# Substitutions in a nanobody against a DUF1488 protein

The target is a DUF1488 domain-containing protein from Alphaproteobacteria, and the sequence used may represent a single domain.

Target sequence: MRLTRGDLLGYDVDRMVVQFTMLHQDRIIQCAISSAAMDALEGGGEVKSDQRVAQFARLRDVIEERTERRFFENVPTTDRPVILRSNDFYGLGTVRARPLHD

Starting nanobody (VHH) sequence: QVQLQESGGGLVQPGGSLRLSCAASGSIFRINLMGWYRQDPGKGRELVALISSRGRTSYAGSVKGRFTISRDNAKNTVYLEMSSLKPEDTAVYYCNAFVEIEYGHQRQFWGQGTQVTVSS

The site centered on target strands bearing Asp7, Leu9 through Asp12, Gln19, Leu23, Ile28 and Gln30, bordered by loop residues such as Asp14 and helical residues such as Ser49. Numbering is sequential along each chain and follows no antibody scheme.

All structures, and all judgments that binding strengthened, weakened or held, were computed rather than measured. Each trial made one substitution in the template, meaning the best design so far.

## Trial 1: p.Ser52Thr

Binder Ser52, in CDR2, only grazed target Asp7 and Ile28. With threonine there, the design was predicted to bind worse. Thr52 grazed the same residues, but binder Leu33 lost contact with Ile28, and binder His105 lost its hydrogen bond to the backbone of target Ser49. The added methyl may have disturbed neighboring side chains.

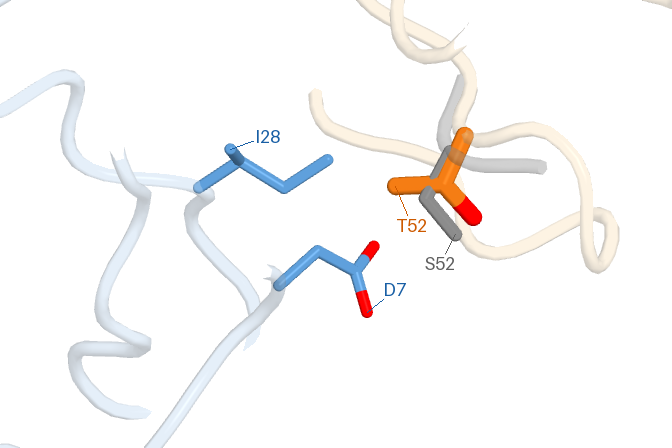
Substitution p.Ser52Thr near Asp7 and Ile28, with the old side chain gray, the new one orange and target residues blue. These views use one predicted model apiece and draw its polar contacts as dashes; the discussion ignores those that don't recur across predictions.

## Trial 2: p.Leu33Asp

In CDR1, binder Leu33 rested against target Leu9, Ile28 and Gln30. Predicted affinity fell sharply with aspartate, and the complex could not be modelled reliably. Trading a hydrophobic side chain for a charge that is costly to bury probably undermined this largely nonpolar patch.

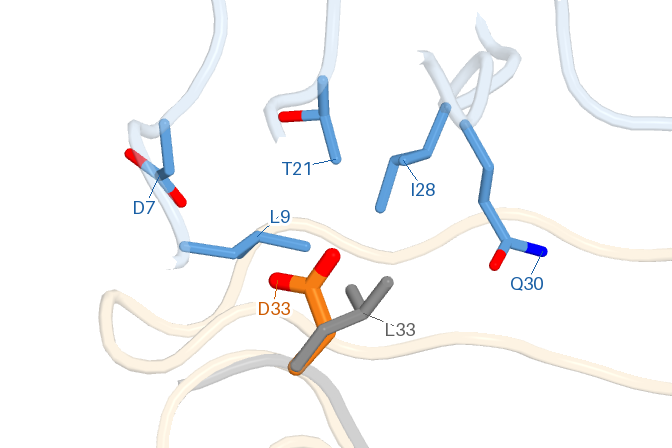
Substitution p.Leu33Asp, laid onto the template's pose, with target Asp7, Leu9, Thr21, Ile28 and Gln30.

## Trial 3: p.Asn32Gly

Binder Asn32, also in CDR1, lay against target Leu9 and hydrogen-bonded to its backbone. Glycine left predicted binding about unchanged, and the template stayed. Gly32 only brushed Leu9, and the His105 bond to target Ser49 disappeared. A new hydrogen bond from binder Ser53 to target Asp7 may have compensated.

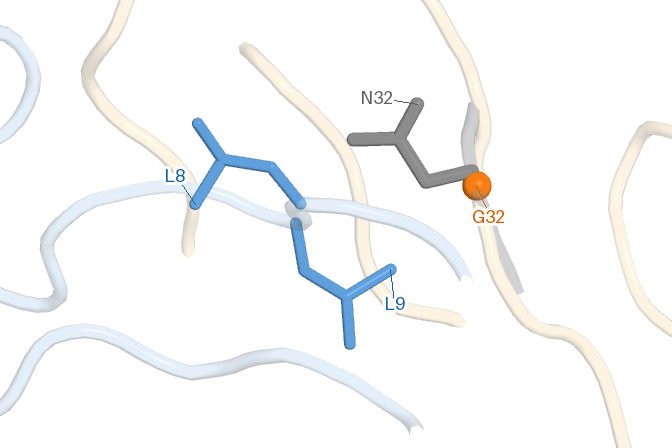
Substitution p.Asn32Gly beside target Leu8 and Leu9.

## Trial 4: p.Arg107Ser

Binder Arg107, in CDR3, formed a salt bridge with target Asp14. Its replacement by serine was computed to be unfavorable. Ser107 made no lasting contact with the target, suggesting that the position needed arginine's reach, charge or both.

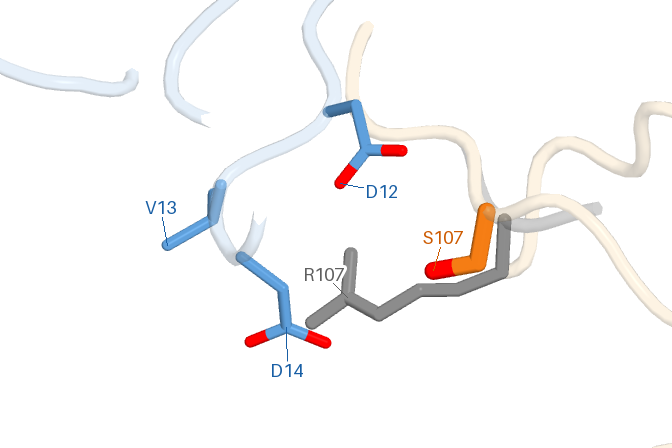
Substitution p.Arg107Ser with target Asp12, Val13 and Asp14.

## Trial 5: p.Gln106Glu

Binder Gln106, in CDR3, lay over target Leu9 and Gly10, hydrogen-bonded to Gln19, and paired backbone to backbone with Tyr11. The glutamate variant ranked far worse, and its placement on the target was uncertain. Glutamate has nearly the same shape, so the likely problem was negative charge against a partly nonpolar surface near target Asp12.

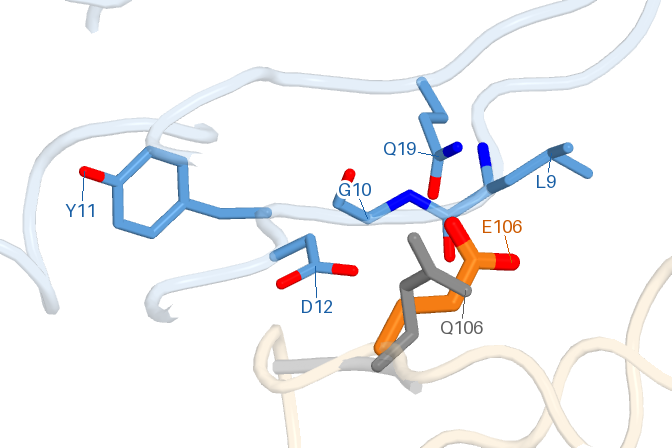
Substitution p.Gln106Glu, overlaid on the template's pose, with target Leu9 through Asp12 and Gln19.

## Trial 6: p.Gln106Tyr

Tyrosine next replaced the same glutamine, with its contacts to target Leu9, Gly10, Tyr11 and Gln19. Predicted affinity fell. Tyr106 still covered Leu9 and Gly10 but bonded to neither Tyr11 nor Gln19. Binder Gly104 and His105 also lost their hydrogen bonds to the target backbone, as though the bulky ring had displaced CDR3.

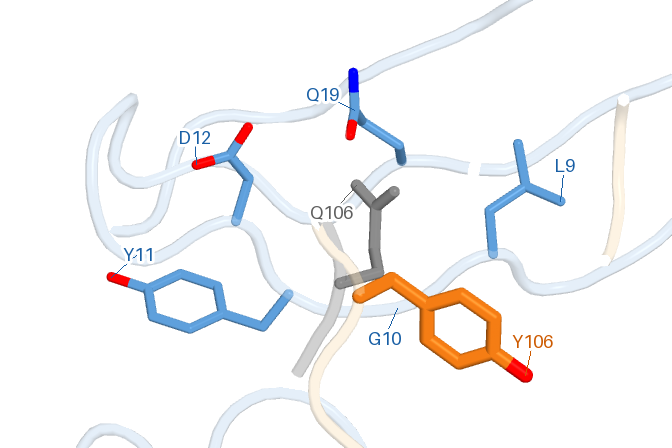
Substitution p.Gln106Tyr with target Leu9 through Asp12 and Gln19.

## Trial 7: p.Ser53Gly

Binder Ser53, in CDR2, made only glancing contact with target Asp7. The glycine variant ranked about level with the template, which was kept. Gly53 had no persistent target contact, so the serine apparently contributed little in this background.

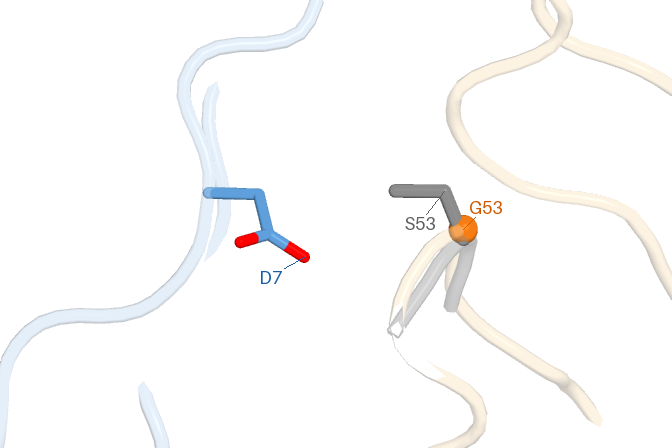
Substitution p.Ser53Gly near target Asp7.

## Trial 8: p.Arg56Leu

Binder Arg56, in CDR2, leaned on target Leu23 without forming a salt bridge. The leucine variant was predicted to bind better and became the template. Leu56 contacted both Leu23 and Ile28, while binder His105 gained packing against target Ser49. A hydrophobic side chain probably suited those aliphatic neighbors better than an unpaired charge did.

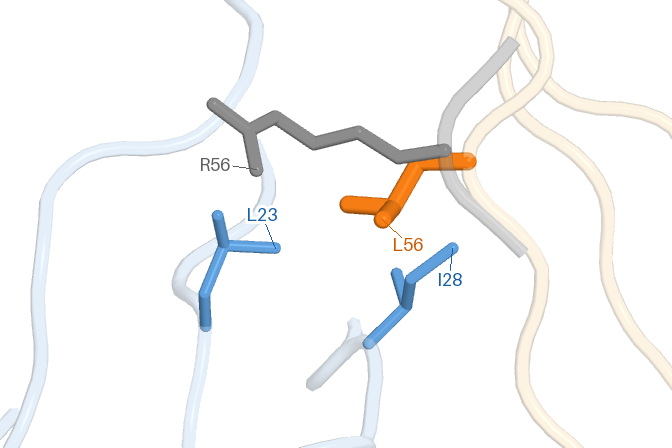
Substitution p.Arg56Leu with target Leu23 and Ile28.

## Trial 9: p.Phe98Lys

Binder Phe98, in CDR3, sat against target Leu9 and Gln19. Lysine was computed to be roughly neutral and was not carried forward. Lys98 kept Gln19, gave up Leu9 and hydrogen-bonded to target Gln30. Elsewhere, binder Leu33 lost target Ile28, and binder His105 lost target Ser49. The new polar contact may have offset these losses.

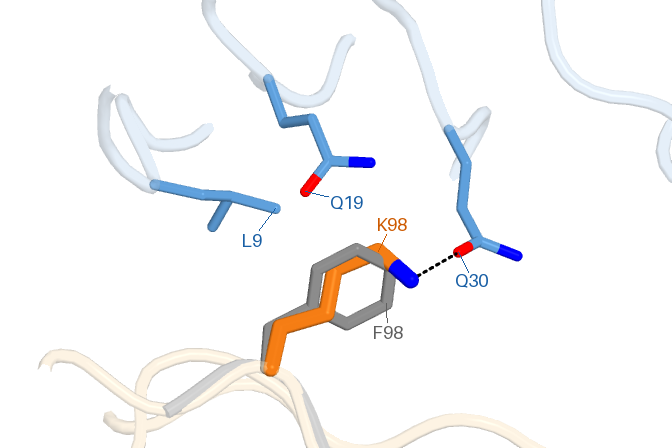
Substitution p.Phe98Lys with target Leu9, Gln19 and Gln30.

## Trial 10: p.Gln106Ile

Binder Gln106 still touched target Leu9 and Gly10 and hydrogen-bonded to Tyr11 and Gln19. With isoleucine, predicted affinity rose, and this design, retaining Leu56, became the template.

Ile106 gave up the hydrogen bond to Gln19 but fitted against Leu9, Gly10, Asp12 and Gln19. Its backbone paired with target Val13 as well as Tyr11. Binder His105 gained contact with Tyr11 and Val13, and binder Arg107 with Val13. Beta-branched residues favor an extended backbone, so isoleucine may have helped CDR3 lie along the target strand, without glutamate's charge or tyrosine's bulk.

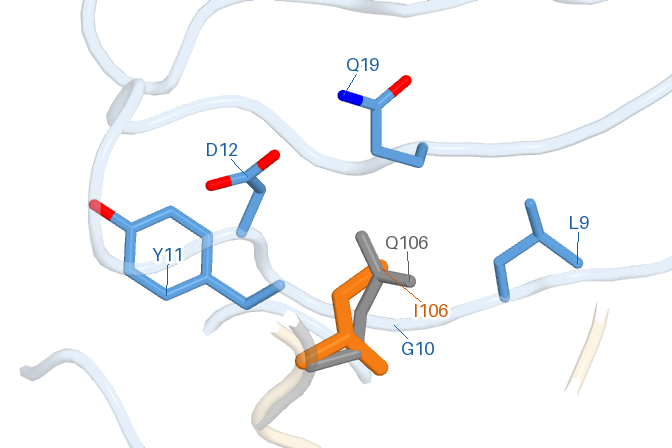
Substitution p.Gln106Ile with target Leu9 through Asp12 and Gln19.

## Trial 11: p.Leu50Tyr

In CDR2, binder Leu50 nestled against target Ile28 and Gln30. The tyrosine variant ranked worse. Tyr50 kept both partners, but Gln30 lost its contact with binder Leu33 and its hydrogen bond with binder Tyr37, and His105 lost target Tyr11. New contacts, including a hydrogen bond from binder Gln108 to target Arg15, apparently did not compensate. The ring may have crowded a cluster better suited to leucine's shape.

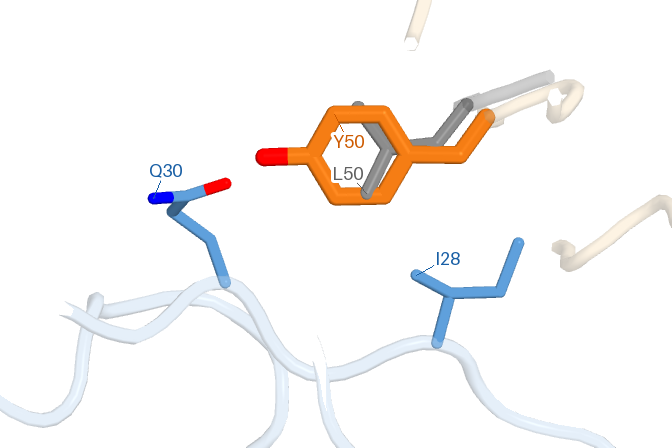
Substitution p.Leu50Tyr with target Ile28 and Gln30.

## Trial 12: p.Ile106Val

Binder Ile106 covered target Leu9, Gly10, Asp12 and Gln19 and paired with the backbone of Tyr11 and Val13. Shortening it to valine preserved predicted binding, and the template kept isoleucine. Val106 held the same packing partners and the Tyr11 pairing, although the Val13 bond lapsed and binder Arg107 no longer lay against Val13 or Asp14. Compact, branched, nonpolar character seemed to matter more than the extra carbon.

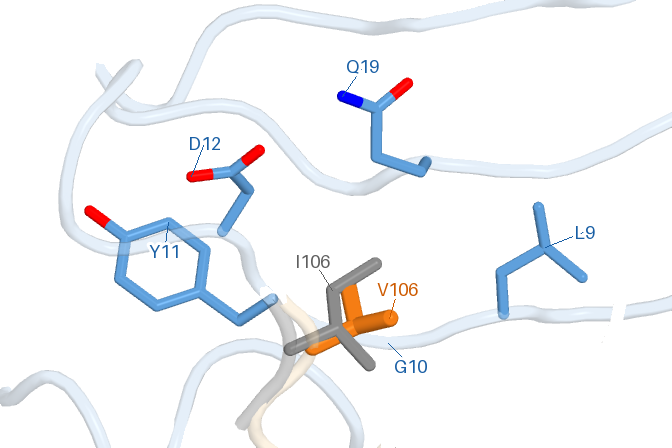
Substitution p.Ile106Val with target Leu9 through Asp12 and Gln19.

## Trial 13: p.Arg107Asn

Binder Arg107 now rested against target Val13 and Asp14 while maintaining its salt bridge to Asp14. Asparagine was computed to be unfavorable. Asn107 hydrogen-bonded to Asp14, and binder Ile106 gained packing with target Tyr11, but His105 lost its contacts with Tyr11 and Ser49. As with serine, a short, neutral side chain seemed a poor substitute for a long, charged one.

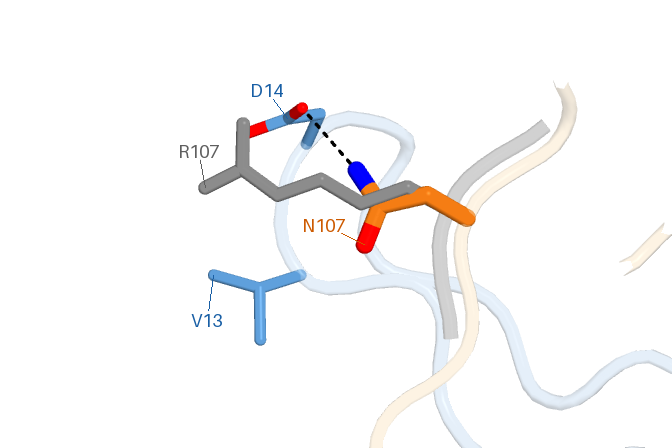
Substitution p.Arg107Asn with target Val13 and Asp14.

## Trial 14: p.Leu33Pro

Binder Leu33 still bridged target Leu9, Ile28 and Gln30. The proline variant was predicted to bind far worse, and no dependable binding mode emerged. Like aspartate, proline probably could not fill the space leucine occupied, and its ring may also have strained the CDR1 backbone.

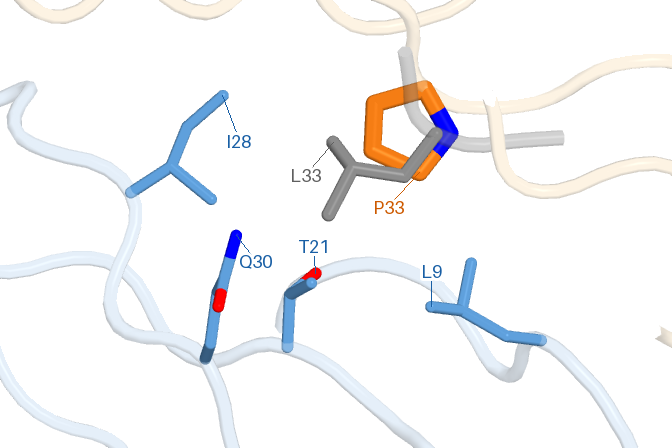
Substitution p.Leu33Pro, placed on the template's pose, with target Leu9, Thr21, Ile28 and Gln30.

## Trial 15: p.Thr57Val

Binder Thr57, in CDR2, skimmed target Asp26 and Ile28. Predicted affinity held about steady with valine, and the template was unchanged. The similarly shaped Val57 skimmed the same residues, though binder Leu33 lost contact with Ile28. The threonine hydroxyl seemed dispensable.

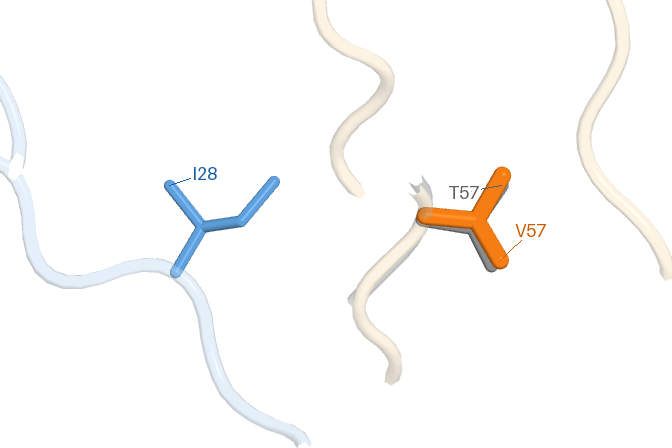
Substitution p.Thr57Val near target Ile28.

## Trial 16: p.Leu50Ile

Binder Leu50, seated against target Ile28 and Gln30, was exchanged for its isomer isoleucine. The variant ranked worse. Ile50 retained both contacts, while binder Leu33 lost Ile28. That loss also occurred in neutral trials, so the contacts alone did not explain the result. Taken with tyrosine, it suggested a preference for leucine's particular shape.

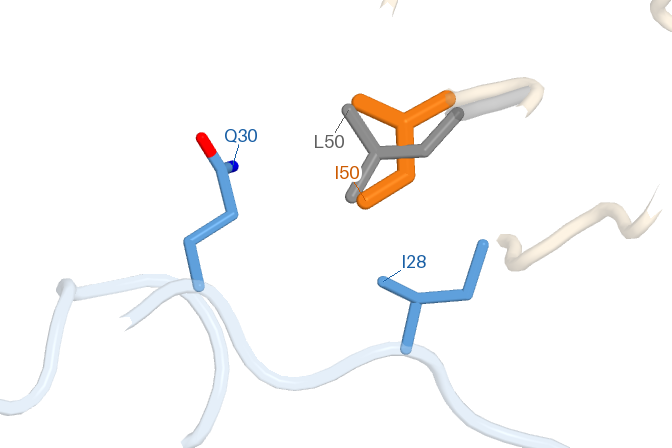
Substitution p.Leu50Ile with target Ile28 and Gln30.

## The final design

The best design carried p.Arg56Leu/p.Gln106Ile. It was predicted to bind far better than the starting nanobody, with a confidently modelled interface.

Final sequence: QVQLQESGGGLVQPGGSLRLSCAASGSIFRINLMGWYRQDPGKGRELVALISSRGLTSYAGSVKGRFTISRDNAKNTVYLEMSSLKPEDTAVYYCNAFVEIEYGHIRQFWGQGTQVTVSS

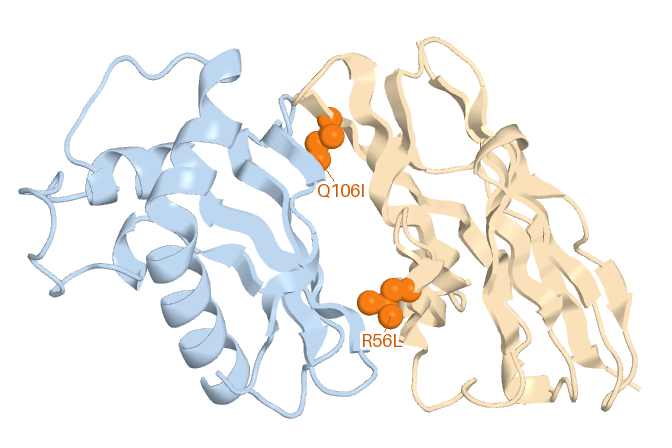
The final complex, with the target pale blue, the binder pale orange and the side chains that differ from the start as orange spheres.

## What this target wants from a binder

The predictions favored hydrophobic cover for the target's strand surface. That meant leucine at binder position 33 against target Leu9, Ile28 and Gln30, leucine at 50 against Ile28 and Gln30, and leucine at 56 against Leu23 and Ile28.

In CDR3, they favored isoleucine or valine at binder position 106, with its backbone paired to target Tyr11, and arginine at 107 to meet target Asp14. Binder positions 32, 53, 57 and 98 tolerated the substitutions tried. Other modelled contacts, including binder Tyr37 with target Gln30, binder Arg54 with target Asp7 and binder Lys64 with target Asp26, were never tested directly.

The predictions argued most strongly against aspartate or proline at binder position 33 and glutamate at 106. They also disfavored tyrosine at 50 or 106, short neutral side chains at 107, and even the conservative choices of isoleucine at 50 and threonine at 52.